# Minibinder variants against a Planctomycetota four-helix bundle

The target was a four-helix bundle protein from Planctomycetota.

Target sequence: MGRIKGDLRERSFQFAVAIVKLVDGFPHGTKGWTIGKQVLRSGTAVGANIFEADHSMTDADFAHECSIARKEASETQYWLQLCCETGLASSDCTSTLIDEASELTRILGAIVRTTQEYIARKNE

Starting binder: GLSKEDREDMANLAGFADALLDSKKASEKDVNALRRILLRFFEDPVDDDGDSDDLKEARAAYRAAKSAPDGSEESREALRRFVRLALAFLRARR

This is the structural model for those sequences.
């Protein structure tokens, strides 16, 4: 049993599945693939870093891995907005994913802040 | 050669793929999308015939995954083998 609630792990996993399916629908060509690689990388990294946080050995490592996951979720939001603005994906399809990326960013930010405050109080 | 950051990014995607392929809830549509994405993402033209046995085995698994019919058990097995060999290669420390 790890440090992360099961909801967040499954949620970030399903987010990655949705990203794979989104990019699979992009037009074939260099332009679509260039952006597609970026959203694939950042989108799958969210869950990967949550997985690492779940198995972390210390509170500091936990906060660090969650901070990386937060940055990756925020970056994924940027790439999804770019997909929408460039017409690689429909706004209907991307709006749900953009909202999810934003929510994951907020959740992970709160986890990082709470953990860092806990660490600071332990060191007083 | 690949930077450490690029290797980590590729390992993250391959690790996700391994987890999805192990999921009994993964739909055939999800697996097919994953297959197309992974084959495209891991296409690396710099592989030389003089490479290590590990790289040769990974290339063979890639070709098997690429040639397998969509939606078949053969396709799923080939993809799983490719993913696990890719992970082993990407996480090796040399």
């Amino acid at each position: 049993m790890g440090r992360i609630k099961g909801d967040l792990r499954e949620r970030s996993f399903q987010f990655a599945v949705a990203i794979v399916k989104l990019v699979d629908g992009f037009p074939h060509g260099t332009k679509g693939w260039t952006i597609g690689k970026q959203v694939l990388r950042s989108g799958t990294a969210v869950g990967a870093n949550i997985f690492e946080a779940d198995h972390s050995m210390t509170d500091a490592d936990f906060a660090h891995e969650c901070s990386i996951a937060r940055k990756e979720a925020s970056e994924t939001q940027y790439w999804l907005q770019l997909c929408c603005e460039t017409g690689l994906a429909s706004s209907d399809c991307t709006s749900t994913l953009i909202d999810e990326a934003s929510e994951l960013t907020r959740i992970l930010g709160a986890i990082v802040r709470t953990t860092q405050e806990y660490i600071a109080r332990k060191n007083e | 050669g690949l930077s450490k950051e690029d290797r980590e990014d590729m390992a993250n995607l391959a690790g996700f793929a391994d987890a999805l392929l192990d999921s009994k809830k993964a739909s055939e549509k999800d697996v097919n999308a994953l297959r197309r994405i992974l084959l495209r993402f891991f296409e690396d033209p710099v592989d030389d015939d003089g490479d290590s046995d590990d790289l040769k085995e990974a290339r063979a698994a890639y070709r098997a995954a690429k040639s397998a019919p969509d939606g078949s058990e053969e396709s799923r097995e080939a993809l799983r083998r490719f993913v696990r060999l890719a992970l082993a290669f990407l996480r090796a420390r040399r």

Every structure and effect on binding reported here came from computation, not from experiment.

## 1. L20I/D30E/I37L

In the starting binder, Leu20 lay against target Phe13, Asp30 formed a salt bridge with target Lys21, and Ile37 sat among target Val20, Val23, Asp24 and Leu40. Predicted binding showed a large loss relative to the start, which remained the working design. The mutant could not be placed reliably on the target. All three changes kept their chemical class, suggesting that shape or reach mattered at one or more of these positions.

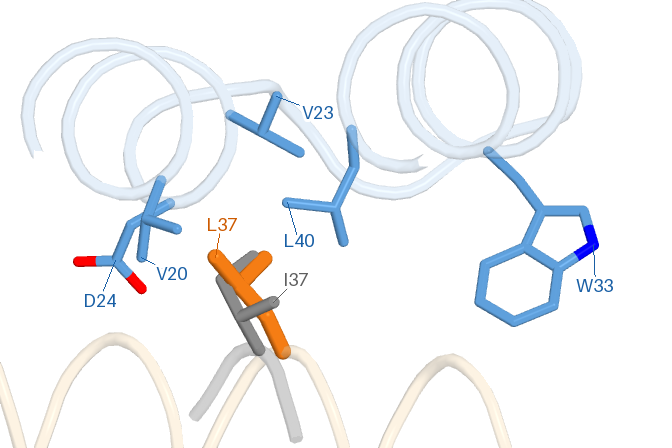
Binder change I37L near target Val20, Val23, Asp24 and Leu40, with the old side chain in gray, the new one in orange and target residues in blue. Dashes in these pictures mark polar contacts in a single prediction; the discussion ignores those that don't recur across predictions.

## 2. L13H

Leu13, in the binder's first helix, only grazed target Thr44. L13H was expected to lower affinity sharply and was dropped. No dependable binding mode emerged. Even a light contact can leave little freedom, and a rigid, polar ring may have fitted this spot poorly.

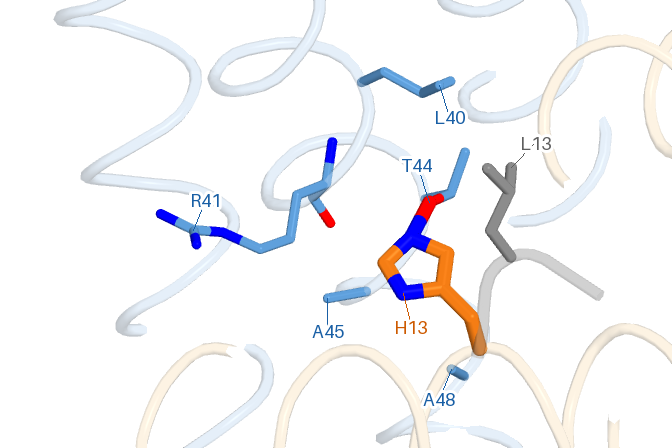
Binder change L13H near target Leu40, Arg41 and Thr44.

## 3. L13P/R36F/R40K

Binder Leu13 brushed target Thr44, while in the second helix Arg36 paired with target Asp24 and Arg40 rested on target Trp33. One would expect this mutant to bind far more weakly than the working design, and it was set aside. Its position on the target was uncertain. Proline tends to break helices and phenylalanine cannot form a salt bridge, so either could have contributed.

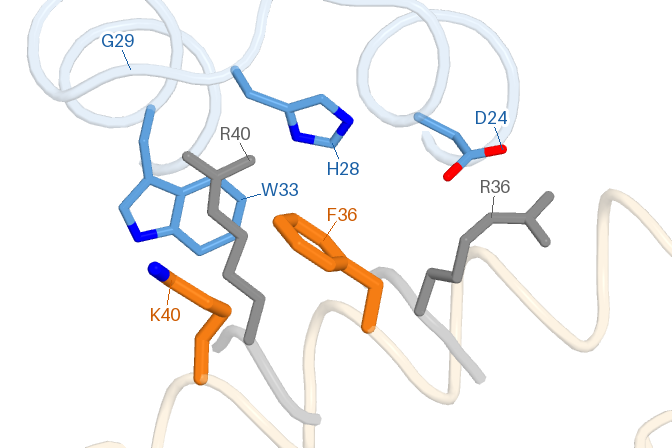
Binder changes R36F and R40K, overlaid on the earlier pose, near target Asp24, His28 and Trp33.

## 4. F41Y

Phe41, in the binder's second helix, leaned against target Trp33 and Lys37. Predicted affinity improved with F41Y, and the mutant became the working design. Tyr41 met the same two target residues, so the contacts alone did not explain the gain. Tyrosine preserves the aromatic ring and adds a hydroxyl, which may have suited the partly polar surroundings of the target lysine.

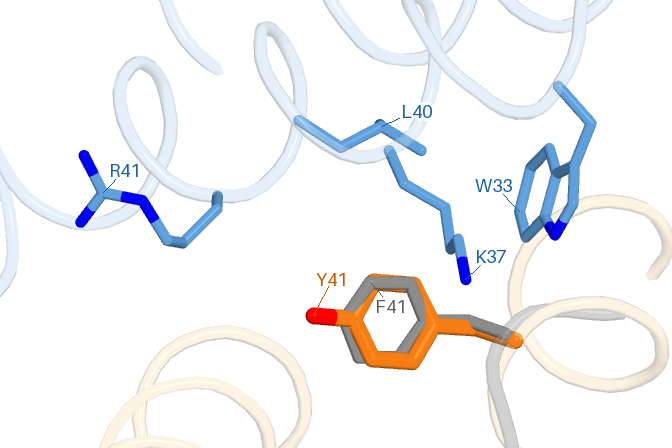
Binder change F41Y near target Trp33, Lys37 and Leu40.

## 5. R40M

Binder Arg40 lay against target Trp33. The prediction flagged R40M as probably making little difference to affinity, and the working design kept its arginine. Met40 touched the same tryptophan. Both side chains are long and flexible enough to lie along an indole ring, so the positive charge appeared dispensable.

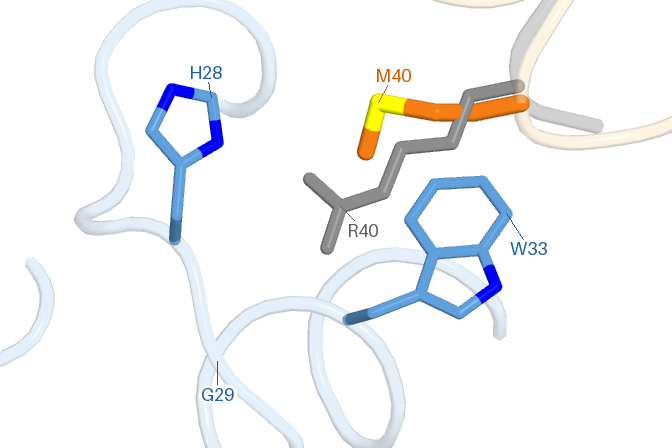
Binder change R40M near target His28, Gly29 and Trp33.

## 6. N12D

Asn12, in the binder's first helix, contacted target Ala48. The N12D mutant showed a large loss in computed binding and was not kept. The model found no convincing arrangement for the pair. Aspartate is almost the same size as asparagine, so the likely cost was holding a charge, in place of a neutral amide, against a nonpolar patch.

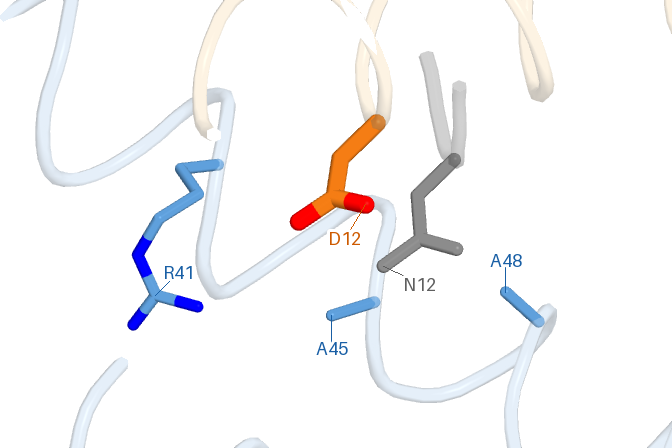
Binder change N12D near target Arg41, Ala45 and Ala48.

## 7. E8K/L13V/R40M

Binder Glu8 had no lasting contact with the target, Leu13 grazed target Thr44, and Arg40 rested on target Trp33. Together the changes were expected to raise affinity, and all three entered the working design.

Lys8 also made no lasting contact, Val13 lightly touched target Leu40, Arg41 and Thr44, and Met40 stayed on target Trp33. Since R40M alone had been neutral, the gain probably involved one of the other changes or the combination. A compact, nonpolar valine may have settled more easily against the target helix, but it was never tested alone.

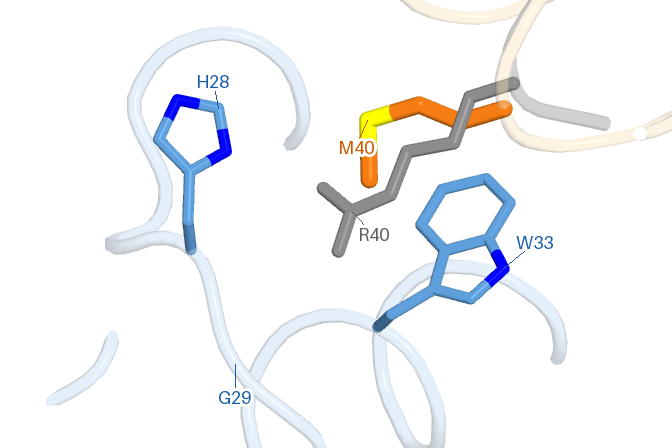
Binder change R40M beside target His28, Gly29 and Trp33.

## 8. D9K/N12T/L20F

Along the binder's first helix, Asp9 formed a salt bridge with target Arg41, Asn12 now met target Ala45 as well as Ala48, and Leu20 touched target Phe13. One would expect much weaker binding from this mutant, and the working design stood. No reliable complex was obtained. Lys9 would put a positive charge opposite the target arginine, a plausible cause, although losing the amide at 12 or adding bulk at 20 could also have mattered.

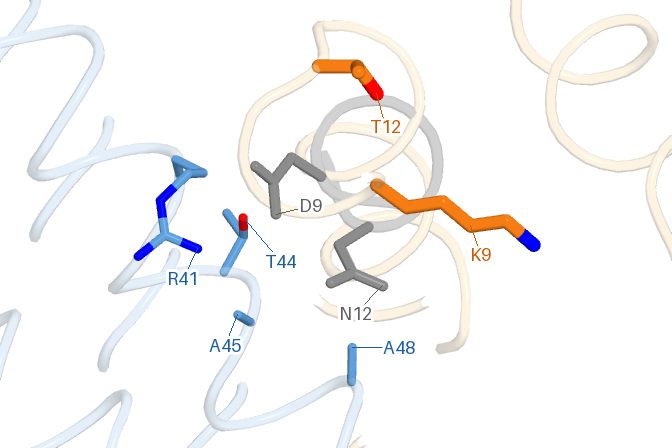
Binder changes D9K and N12T, superimposed on the earlier pose, near target Arg41, Ala45 and Ala48.

## 9. N12S/L20K/I37L

Binder Asn12 lay over target Ala45 and Ala48, Leu20 met target Phe13, and Ile37 occupied the patch around target Val20, Val23 and Leu40. Modelled affinity worsened greatly, and the changes were discarded. The docking was too uncertain to yield contacts. Serine would shorten the binder's reach, lysine would bring charge to a hydrophobic contact, and leucine would move a branch point; their effects could not be separated.

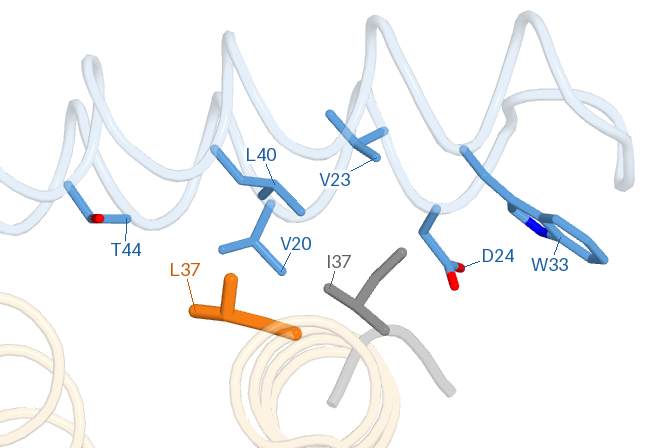
Binder change I37L near target Val20, Val23, Trp33 and Leu40.

## 10. A33V

Ala33, in the binder's second helix, sat against target Asp24. A33V was flagged for a large predicted loss of affinity, so alanine stayed. The mutant had no well-defined place on the target. The helices probably approach too closely here for anything much larger than a methyl group, and valine is also less favorable in a helix.

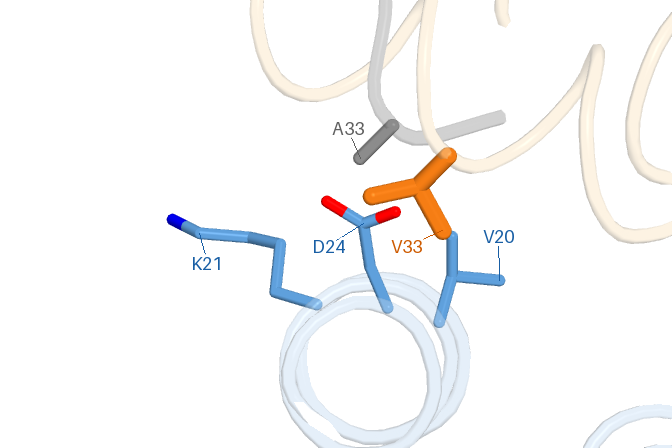
Binder change A33V, laid over the earlier pose, near target Val20, Lys21 and Asp24.

## 11. D9R/F16I/I37V

Binder Asp9 paired with target Arg41, Phe16 spread across target Phe13, Ala16, Val17, Val20 and Thr44, and Ile37 covered the patch around target Val23. Computed binding fell far below that of the working design, and the mutant was dropped. Its placement was unreliable. Arg9 would face a like charge, while the smaller residues at 16 and 37 might have left the hydrophobic center underfilled.

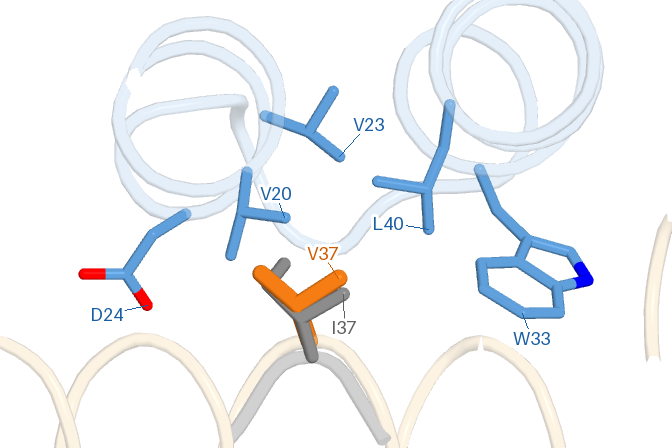
Binder change I37V near target Val20, Val23, Asp24 and Leu40.

## 12. S23N

Ser23, in the loop after the binder's first helix, made no persistent contact with the target. S23N was expected to leave affinity about the same and was not adopted. Asn23 just reached target Phe13, a contact apparently too marginal to matter by itself.

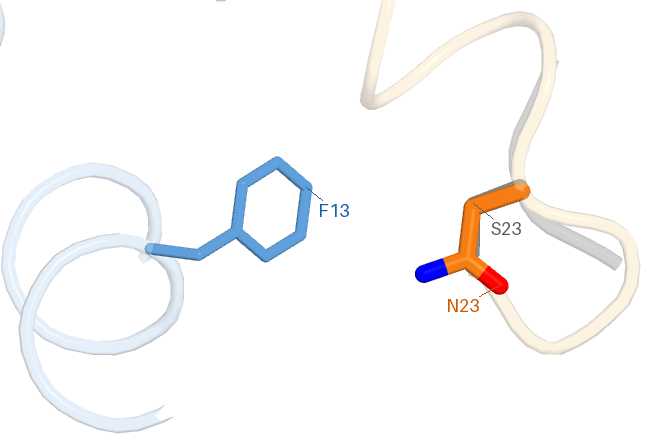
Binder change S23N near target Phe13.

## 13. S23N/E57D/A78R/L85A

None of these binder residues held a steady contact with the target: Ser23 was in the loop, Glu57 in the third helix, and Ala78 and Leu85 in the fourth. One would expect this mutant to bind more tightly, and it became the working design with all four changes.

Asn23 again brushed target Phe13, and the other three still had no stable partner on the target. The contacts did not account for the gain. With S23N neutral alone, an indirect effect on the binder's fold or surface charge was possible.

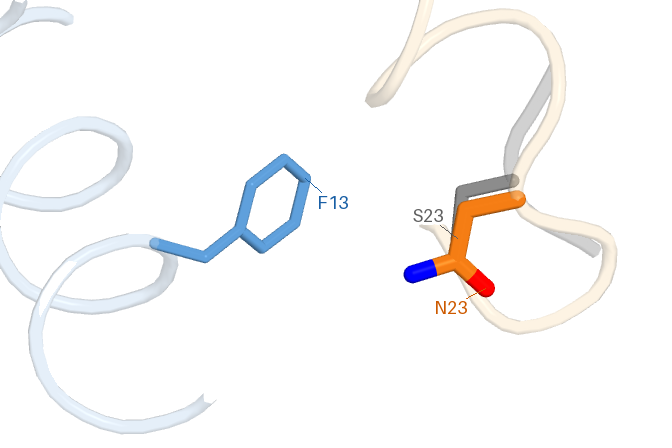
Binder change S23N beside target Phe13.

## 14. V13W/L34I/I37K

Binder Val13 lightly touched target Leu40 and Thr44, Leu34 skimmed target Val20, and Ile37 nestled among target Val20, Val23, Asp24 and Leu40. Predicted affinity worsened severely, and the working design was retained. No trustworthy binding mode was found. Tryptophan may have been too bulky at 13, and Lys37 would bring a charge into a mostly hydrophobic patch, even with target Asp24 nearby.

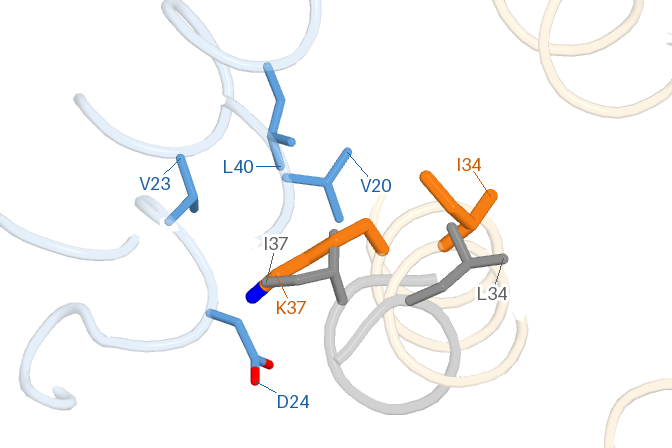
Binder changes L34I and I37K near target Val20, Val23, Asp24 and Leu40.

## 15. F16L/A19Y/I37H

Binder Phe16 and Ala19 both met target Phe13, with Phe16 extending to target Val20 and Thr44, while Ile37 lay against target Val23 and Leu40. The prediction flagged a steep drop in affinity, and nothing was carried forward. The complex could not be modelled with confidence. Leu16 would cover less surface, Tyr19 might crowd the target phenylalanine, and His37 would replace an aliphatic contact with a polar ring.

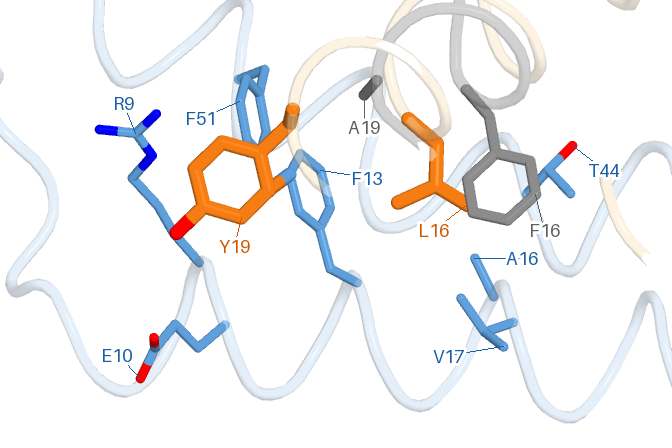
Binder changes F16L and A19Y near target Phe13, Ala16, Val17 and Thr44.

## 16. F16L/L20M/R36K

Binder Phe16 and Leu20 shared target Phe13 as a partner, and Arg36 formed a salt bridge with target Asp24. Modelled binding showed a large loss against the working design, which was kept. The mutant's orientation on the target was unresolved. Losing the broad ring at 16 was a plausible cause, but methionine also differs from leucine in shape, and lysine cannot reproduce arginine's paired hydrogen bonds to a carboxylate.

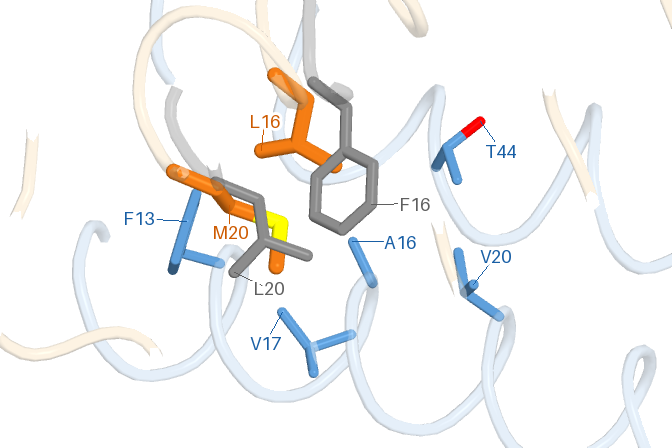
Binder changes F16L and L20M near target Phe13, Val17 and Val20.

## 17. A33L/L34P/R36K/I37V

In the binder's second helix, Ala33 and Arg36 met target Asp24, Leu34 grazed target Val20, and Ile37 contacted both of those along with target Val23 and Leu40. These changes were expected to lower affinity greatly and were not kept. No credible arrangement emerged. Proline may have distorted the helix, and Leu33 probably crowded the same spot as valine had, though neither was tested alone.

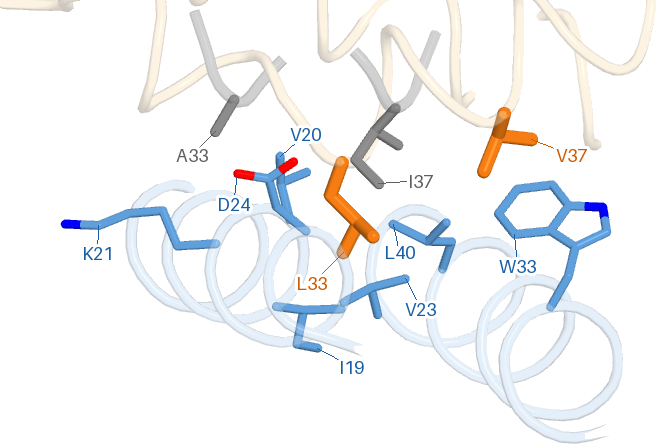
Binder changes A33L and I37V, overlaid on the earlier pose, near target Val20, Lys21, Val23 and Asp24.

## Final design and target preferences

The best design overall was mutant 13, carrying E8K/L13V/S23N/R40M/F41Y/E57D/A78R/L85A relative to the start. It was predicted to bind far better than the starting binder, with a confidently modelled interface.

Final binder: GLSKEDRKDMANVAGFADALLDNKKASEKDVNALRRILLMYFEDPVDDDGDSDDLKDARAAYRAAKSAPDGSEESRERLRRFVRAALAFLRARR

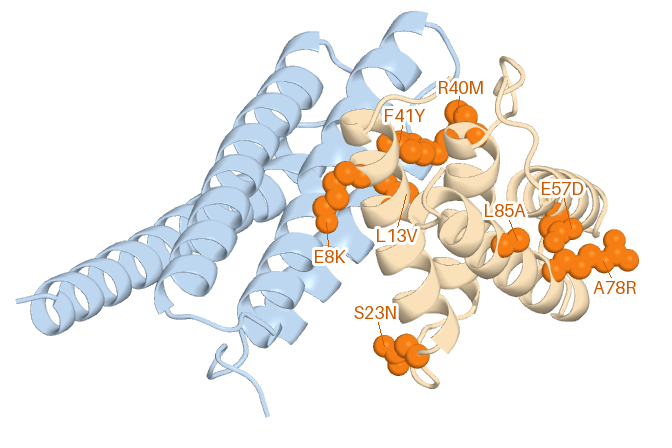
The final complex, with the target in pale blue, the binder in pale orange and side chains that differ from the start as orange spheres.

The predictions favored a closely fitted hydrophobic center on the binder's first two helices. Binder Phe16 covered the target surface from Phe13 to Val20 and Thr44, Ala19 and Leu20 met target Phe13, and Ile37 lay against target Val20, Val23 and Leu40. Every mutant that altered these residues fared much worse, although each carried several changes.

Around that center, the favored designs kept complementary charges: binder Asp9 with target Arg41, Asp30 with target Lys21, and Arg36 with target Asp24. Beside target Trp33, tyrosine was preferred to phenylalanine at binder position 41, and either arginine or methionine served at 40. Binder position 13 accommodated the aliphatic residues leucine and valine, and position 12 favored neutral asparagine over target Ala45 and Ala48.

The clearest things to avoid, each predicted from a single change, were aspartate at binder position 12, histidine at 13 and the extra bulk of valine at 33. Less directly, the predictions argued against a positive charge facing target Arg41, smaller or polar residues in the hydrophobic center, and proline in either contacting helix.